# Editing a minibinder against a Cellvibrio DUF2730 protein

The target, a DUF2730 domain-containing protein from Cellvibrio: MNIEEIKFGLGTVQWLVMAAIGIYAWVVRRGSASRTESEEKFAELEAQVLAVRERLVALEAEVKNMPTELSVRELIAQLASLKAYQEGNKQQLNTMQHTVNRINDFLLNQR

The starting binder, 71 residues long: SDDEERLEKQKKRLREQLAENGRGLDRADKKAKRLLAGTDDPGQKKVIQALLELIKDMREDKDMMEEMVNN

Predicted structure:
Amino acid sequence: MNIEEIKFGLGTVQWLVMAAIGIYAWVVRRGSASRTESEEKFAELEAQVLAVRERLVALEAEVKNMPTELSVRELIAQLASLKAYQEGNKQQLNTMQHTVNRINDFLLNQR
Amino acid sequence: SDDEERLEKQKKRLREQLAENGRGLDRADKKAKRLLAGTDDPGQKKVIQALLELIKDMREDKDMMEEMVNN
């Protein structure tokens, strides 16, 4: 192992440690726990909404050859409409969260 | 402030929309339960039960959105 490899390895590790400490201190100082929790909830919600979409598509395929197909297809259509409504609600909630974040950023920068 | 007033109007509108979504899910739940009661075929029952599970998950998503609006 030559001197350049040792110096590169030590410098990289030291830089990563300093970056991690700085990021941690910056996060703690800004009081961002509420924002981080909100961002995690949005991500979880988006994943759950996407999973609902995939399940609707799968159910539509399964119902194609059933004797009660018409009644079940009508119910699936109702759920697809409700799902689209939920997607609209999710977008409005995301917009509202951006407004909350702006208010919180403003309040955190006041004395 | 204007931003806080705008936020409260957004919350009110979204809260009303989520309530309407919940009523729609309730109607779909009732319809699915009627279909389940009216079928004896095990394959059809499984599909309708999967629809009921989907409705339950969509209601949980609505409830999560309501919680996020109120907090």

The site spans two helical stretches of the target and the loop between them, at Met66 to Glu69. Both binder helices lie along it, meeting hydrophobic target residues such as Leu75, Leu82 and Leu93 and polar ones such as Arg55 and Gln86.

All structures and binding effects here are computed, not measured. Each candidate edits the binder and is compared with the parent sequence, the best design so far.

## 1. p.Gln44Asn

Q: Binder Gln44, in helix 2, touches and hydrogen-bonds to target Thr68. What affinity change is expected from p.Gln44Asn?

A: An increase, so this becomes the parent sequence. Asn44 still touches Thr68 without the hydrogen bond, and binder Ile48 reaches target Val72, though some contacts with target Leu82 and Gln86 disappear. A short, neutral side chain may fit better beside the loop.

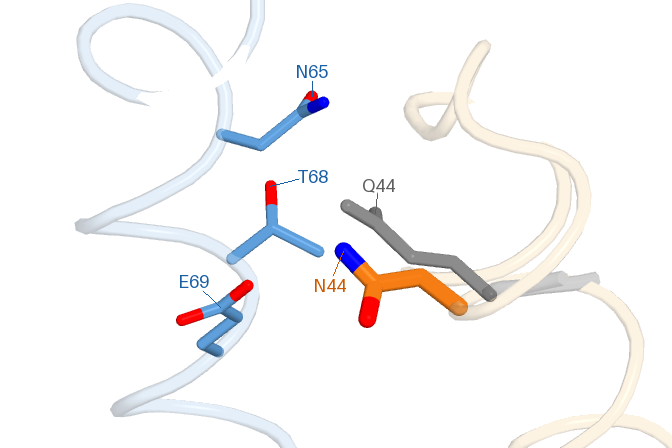
p.Gln44Asn near target Asn65, Thr68 and Glu69, with the old side chain gray, the new one orange and target residues blue. Here and below, any dashes link polar atoms that lie close in one sampled model; the discussion ignores those that don't recur across predictions.

## 2. p.Asn44Lys and p.Met58Leu

Q: In helix 2, Asn44 touches target Thr68, while Met58 rests against target Leu82 and Lys83. Is p.Asn44Lys with p.Met58Leu worth synthesizing for tighter binding?

A: No, it is predicted to bind far worse. Lys44 forms a salt bridge with target Glu69, and Leu58 trades Leu82 and Lys83 for target Val52 and Gln86. That rearranged packing may matter, but either edit could be responsible.

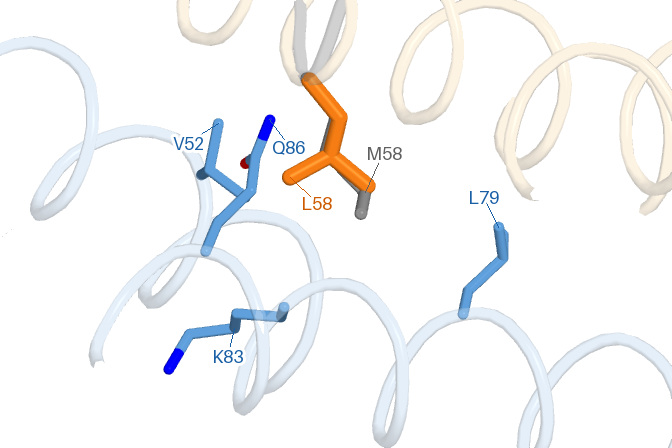
p.Met58Leu with target Val52, Leu79, Lys83 and Gln86.

## 3. p.Leu7Met and p.Leu14Lys

Q: In helix 1, Leu7 meets target Met96, Thr99 and Val100, and Leu14 meets target Asn89, Gln92, Leu93 and Met96. What do p.Leu7Met and p.Leu14Lys do to predicted affinity?

A: They lower it sharply. Met7 only grazes Met96, while Lys14 hydrogen-bonds to Gln92 but leaves Asn89. Thinner packing and a charge beside hydrophobic residues are both plausible causes.

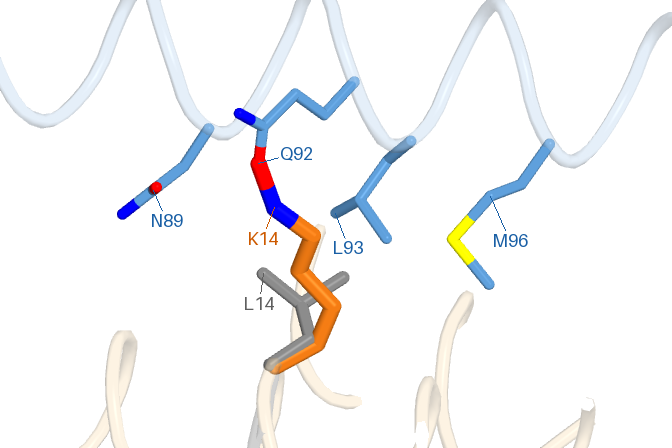
p.Leu14Lys with target Asn89, Gln92, Leu93 and Met96.

## 4. p.Gln10Ile and p.Asn44Asp

Q: Gln10, in helix 1, lies against target Met96, and Asn44 against target Thr68. How would binding shift with p.Gln10Ile and p.Asn44Asp?

A: It is predicted to weaken. Ile10 keeps Met96, Asp44 moves to target Met66, and binder Leu51 loses target Ile76 and Leu79. A negative charge near target Glu69 might unsettle helix 2, though neither edit is tested alone.

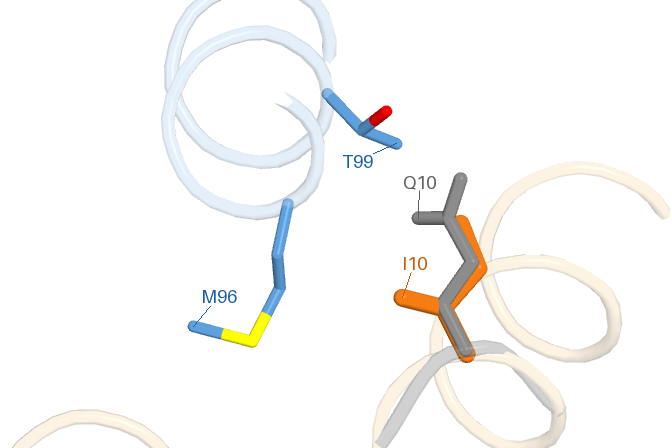
p.Gln10Ile with target Met96 and Thr99.

## 5. p.Asn21Phe and p.Leu35Asp

Q: In helix 1, Asn21 touches target Tyr85 and hydrogen-bonds to Gln86 and the Leu82 backbone, while Leu35 touches target Ser71. Do p.Asn21Phe and p.Leu35Asp together gain or lose affinity?

A: They give a large predicted gain, and both are carried forward. Phe21 lies against Leu82, Tyr85 and Gln86, while Asp35 only brushes target Ser71 and Leu75. The aromatic ring plausibly buries more surface than asparagine, but the credit belongs to the pair.

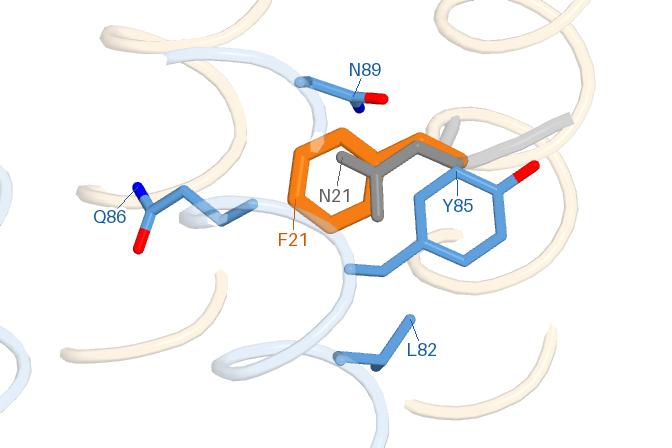
p.Asn21Phe with target Leu82, Tyr85, Gln86 and Asn89.

## 6. p.Asp61Leu

Q: Asp61, in helix 2, touches target Leu45 and hydrogen-bonds to target Gln86. How is the binding outcome of p.Asp61Leu best characterized?

A: As severely impaired in the prediction, which finds no reliable bound arrangement. Leucine cannot make the side-chain hydrogen bond, and its bulk may crowd this spot.

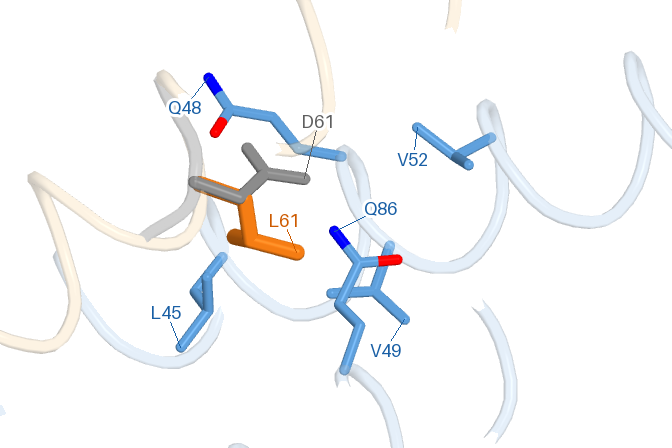
p.Asp61Leu with target Leu45, Gln48, Val49, Val52 and Gln86.

## 7. p.Leu14Ile and p.Asn44Lys

Q: Leu14 contacts target Asn89, Gln92 and Leu93. Asn44 now touches target Glu69 and Val72 and hydrogen-bonds to the Glu69 backbone. What affinity change is expected from p.Leu14Ile with p.Asn44Lys?

A: A large decrease, with the binder's placement uncertain. Isoleucine branches close to the backbone and may fit poorly, while lysine may be too long beside the loop. Their effects cannot be separated.

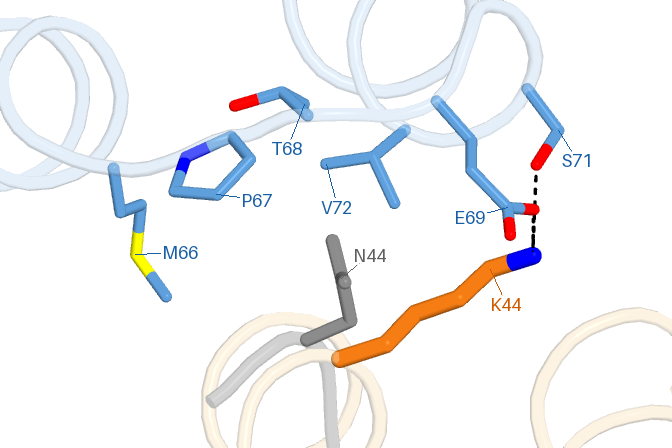
p.Asn44Lys with target Met66, Pro67, Thr68, Glu69, Ser71 and Val72.

## 8. p.Leu54Asp

Q: Leu54, in helix 2, sits among target Val52, Arg55, Leu56 and Leu79. Is p.Leu54Asp worth making for tighter binding?

A: No, it is predicted to bind worse. Asp54 gives up that packing for a salt bridge with target Lys83, which apparently cannot repay the lost hydrophobic burial.

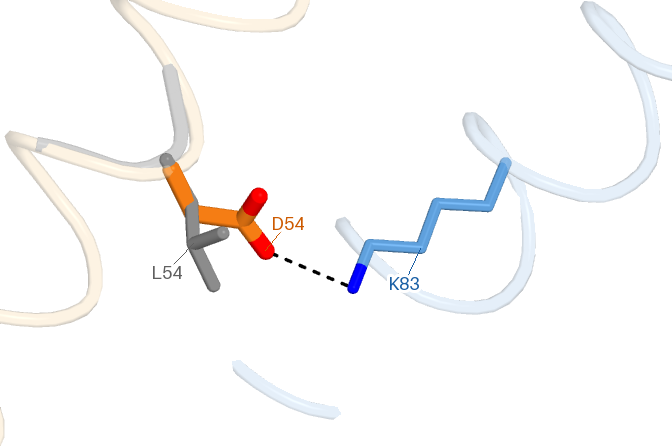
p.Leu54Asp with target Lys83.

## 9. p.Gln10Ile and p.Ile55Trp

Q: Gln10 touches target Met96 and now hydrogen-bonds to Thr99, while Ile55, in helix 2, rests on target Leu79. What do p.Gln10Ile and p.Ile55Trp do to predicted affinity?

A: They lower it greatly, leaving no dependable model of the complex. Tryptophan may be too large beside Leu79, and Ile10 cannot keep the side-chain hydrogen bond. Either could contribute.

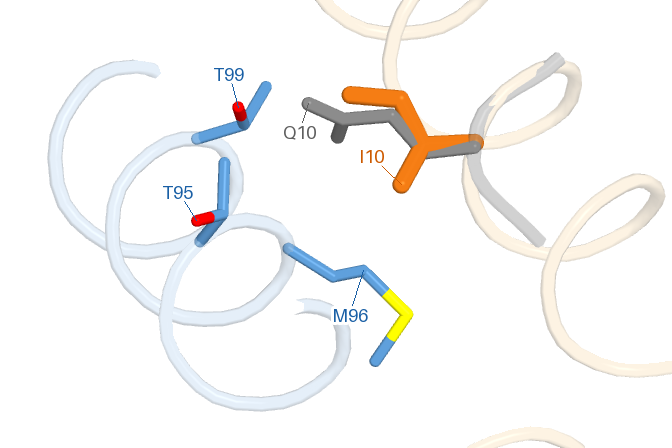
p.Gln10Ile with target Thr95, Met96 and Thr99.

## 10. p.Gln17Asp and p.Asp61Ser

Q: Gln17, in helix 1, hydrogen-bonds to target Gln92 and, through a backbone link, Tyr85. Asp61 touches target Leu45 and bonds to Gln86. How would binding shift with p.Gln17Asp and p.Asp61Ser?

A: It is predicted to strengthen, and both edits join the parent sequence. Asp17 keeps the Gln92 bond and Ser61 the Gln86 bond, while binder Glu20 bonds to Tyr85 and binder Met65 reaches target Lys90. Shorter polar side chains may let the helices seat better, though neither edit is isolated.

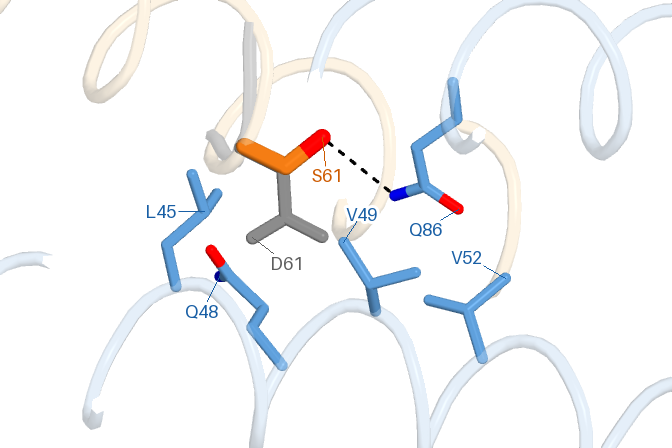
p.Asp61Ser with target Leu45, Gln48, Val49, Val52 and Gln86.

## 11. p.Asp17Gly and p.Ser61Met

Q: Asp17 hydrogen-bonds to target Gln92, and Ser61 to target Gln86. Does p.Asp17Gly with p.Ser61Met gain or lose affinity?

A: It loses heavily in the prediction, and no convincing complex emerges. Met61 echoes the bulky, nonpolar leucine of candidate 6, but the simultaneous loss of the Asp17 side chain leaves the cause open.

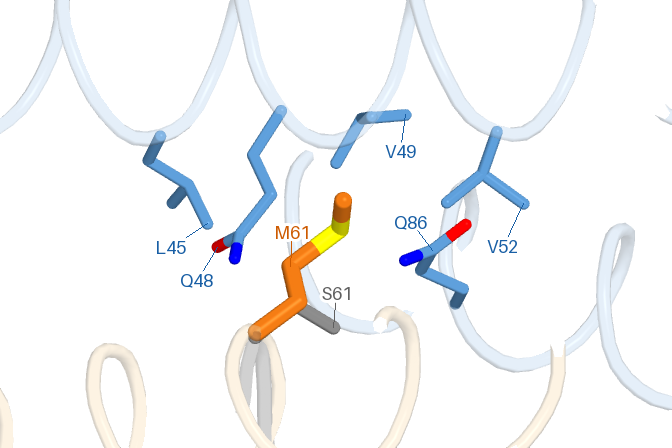
p.Ser61Met with target Leu45, Gln48, Val49, Val52 and Gln86.

## 12. p.Asn44Gln and p.Asp57Thr

Q: Asn44 lies against target Glu69 and Val72, and Asp57, in helix 2, forms a salt bridge with target Arg55. What is the binding outcome of p.Asn44Gln with p.Asp57Thr?

A: Predicted binding is badly impaired, with no trustworthy placement. Gln44 reverses the gainful edit of candidate 1, and neutral threonine cannot form the salt bridge, so both may contribute.

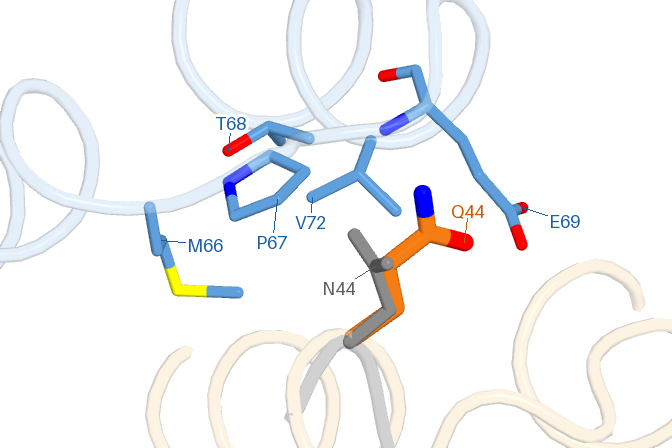
p.Asn44Gln with target Met66, Pro67, Thr68, Glu69 and Val72.

## 13. p.Gln10His and p.Leu18Asn

Q: In helix 1, Gln10 touches target Met96 and bonds to Thr99, while Leu18 touches target Asn89. What affinity change is expected from p.Gln10His with p.Leu18Asn?

A: None to speak of, so the parent sequence stays. His10 contacts target Thr95 and Met96 and bonds to the Gln92 backbone, while Asn18 hardly reaches Asn89. The new contacts may offset those lost.

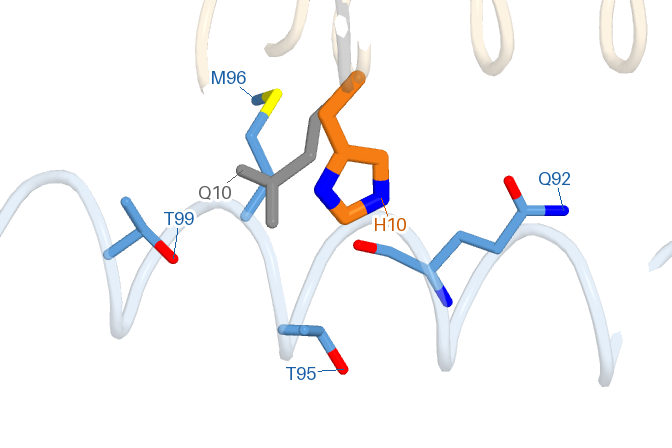
p.Gln10His with target Gln92, Thr95, Met96 and Thr99.

## 14. p.Met58Leu

Q: Met58 nestles among target Val52, Leu82 and Lys83. Is p.Met58Leu alone worth synthesizing for tighter binding?

A: No, it is predicted to bind far worse, without a credible bound structure. Methionine's long, flexible chain probably fits where branched leucine cannot. This edit might also explain candidate 2, although that had a different parent sequence.

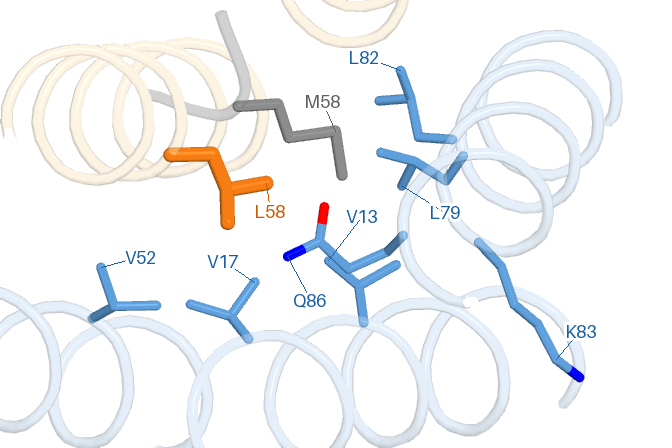
p.Met58Leu with target Val13, Val17, Val52, Leu79, Leu82, Lys83 and Gln86.

## 15. p.Leu14Thr

Q: Leu14 sits against target Asn89, Gln92 and Leu93. What does p.Leu14Thr do to predicted affinity?

A: It lowers it steeply, and the binder has no clear placement. Threonine is shorter, more polar and branched near the backbone, so it likely covers Leu93 poorly.

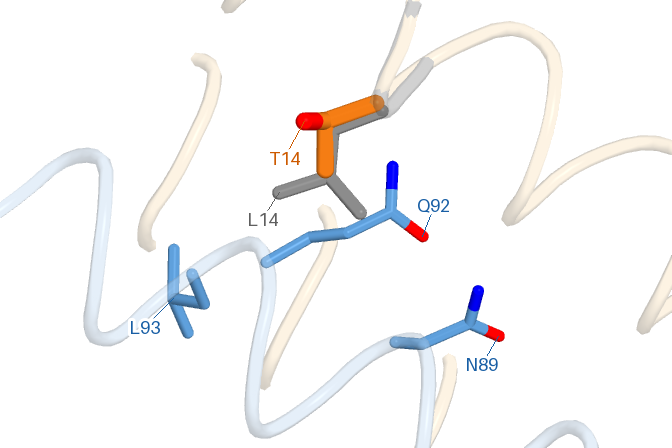
p.Leu14Thr with target Asn89, Gln92 and Leu93.

## 16. p.Asp3Val and p.Ser61Phe

Q: Asp3, early in helix 1, forms a salt bridge with target Arg102 and touches Ile103. Ser61 bonds to target Gln86. How would binding shift with p.Asp3Val and p.Ser61Phe?

A: It is predicted to weaken greatly, with the complex unresolved. Phe61 is another large nonpolar residue where leucine fared badly, but Val3 also removes a charge pair, so blame is uncertain.

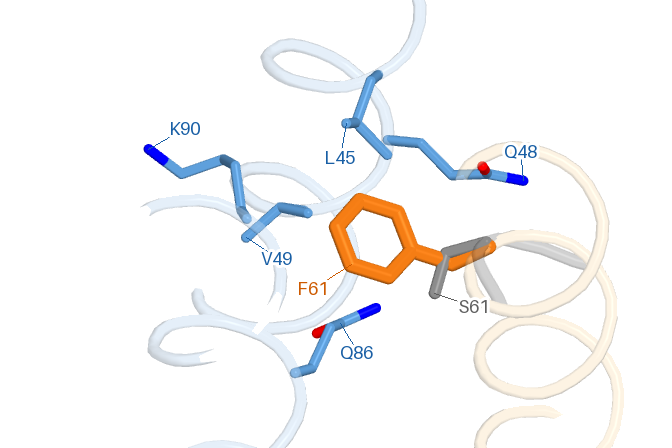
p.Ser61Phe with target Leu45, Gln48, Val49, Gln86 and Lys90.

## 17. p.Leu14Met and p.Glu60Asp

Q: Leu14 contacts target Asn89, Gln92 and Leu93, while Glu60, in helix 2, skims target Gln48. Does p.Leu14Met with p.Glu60Asp gain or lose affinity?

A: Neither; predicted affinity is about the same, and the parent sequence stands. Both new residues keep their predecessors' contacts. Methionine seems to supply leucine's hydrophobic reach, and position 60 is probably peripheral.

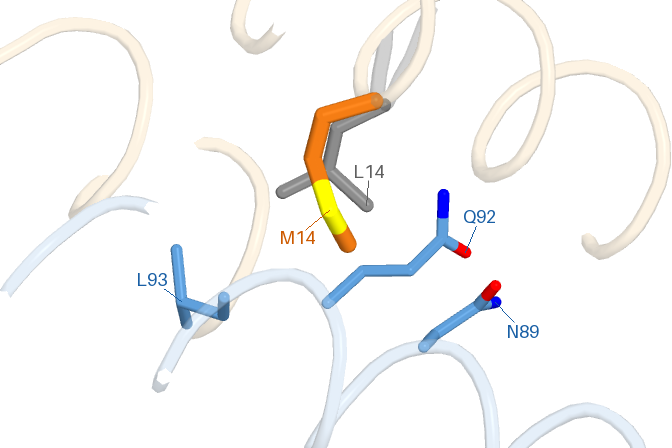
p.Leu14Met with target Asn89, Gln92 and Leu93.

## 18. p.Ile55Leu and p.Asp57Tyr

Q: Ile55 rests on target Leu79, and Asp57 pairs with target Arg55. How would you characterize the outcome of p.Ile55Leu with p.Asp57Tyr?

A: Predicted binding is greatly impaired, and no reliable complex appears. As in candidate 12, the acid facing Arg55 is gone, which may matter, although the reshaped side chain at 55 could too.

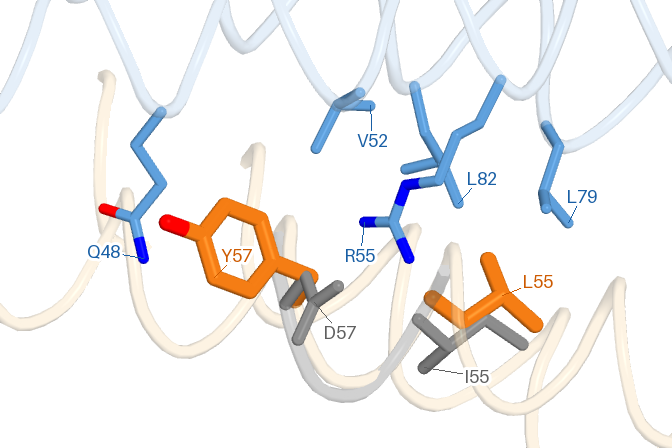
p.Asp57Tyr and p.Ile55Leu with target Gln48, Val52, Arg55, Leu79 and Leu82.

## 19. p.Asp17Gly

Q: Asp17 hydrogen-bonds to target Gln92. What affinity change is expected from p.Asp17Gly alone?

A: Essentially none, and the parent sequence is kept. Gly17 loses the bond and only grazes target Asn89. That bond therefore looks dispensable, pointing to Met61 as the main problem in candidate 11.

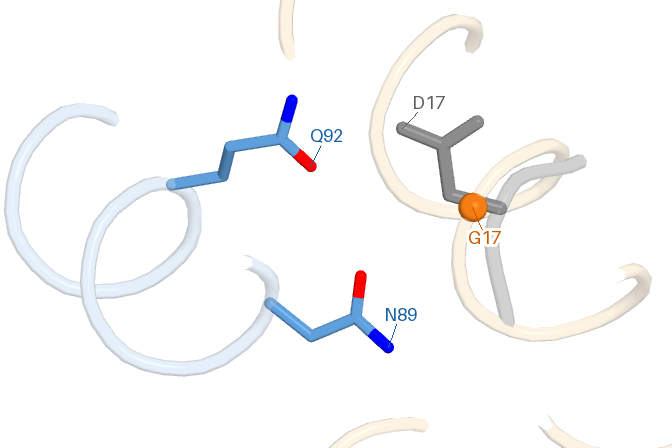
p.Asp17Gly with target Asn89 and Gln92.

## The best design and what the target wants

Candidate 10 is the best overall, with a confidently modelled interface and far better predicted binding than the start. It carries p.Gln17Asp, p.Asn21Phe, p.Leu35Asp, p.Gln44Asn and p.Asp61Ser.

Its sequence: SDDEERLEKQKKRLREDLAEFGRGLDRADKKAKRDLAGTDDPGNKKVIQALLELIKDMRESKDMMEEMVNN

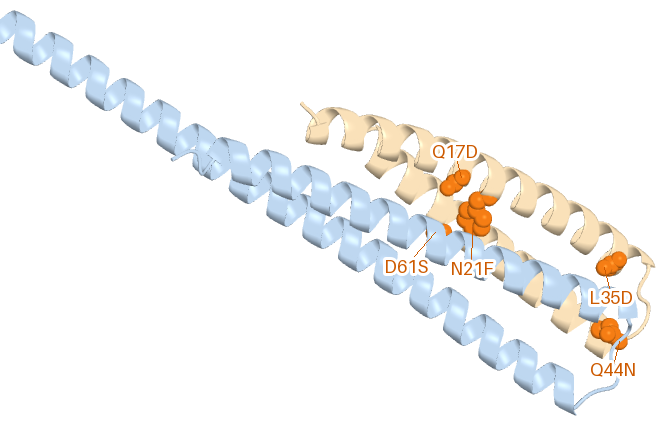
The final complex, with the target pale blue, the binder pale orange and side chains that differ from the start as orange spheres.

The predictions favor well-fitted hydrophobic side chains along both binder helices: leucine or methionine at 14 against target Leu93, leucine at 54 among target Val52, Leu56 and Leu79, and methionine at 58 against target Val52 and Leu82. They also favor phenylalanine at 21 beside target Leu82 and Tyr85, though it is tested only together with Asp35.

Among polar positions, they favor asparagine at 44 beside the target loop and a small hydrogen-bonding residue at 61 facing target Gln86. Keeping binder Asp57 opposite target Arg55 looks prudent, as does keeping Asp3, Leu7 and Ile55, but this rests on paired edits. Binder positions 17, 18 and 60 appear more forgiving, and 10 accepts histidine alongside Asn18.

The predictions argue against bulky nonpolar residues at 61, threonine at 14, leucine at 58, and trading the hydrophobic packing at 54 for a salt bridge.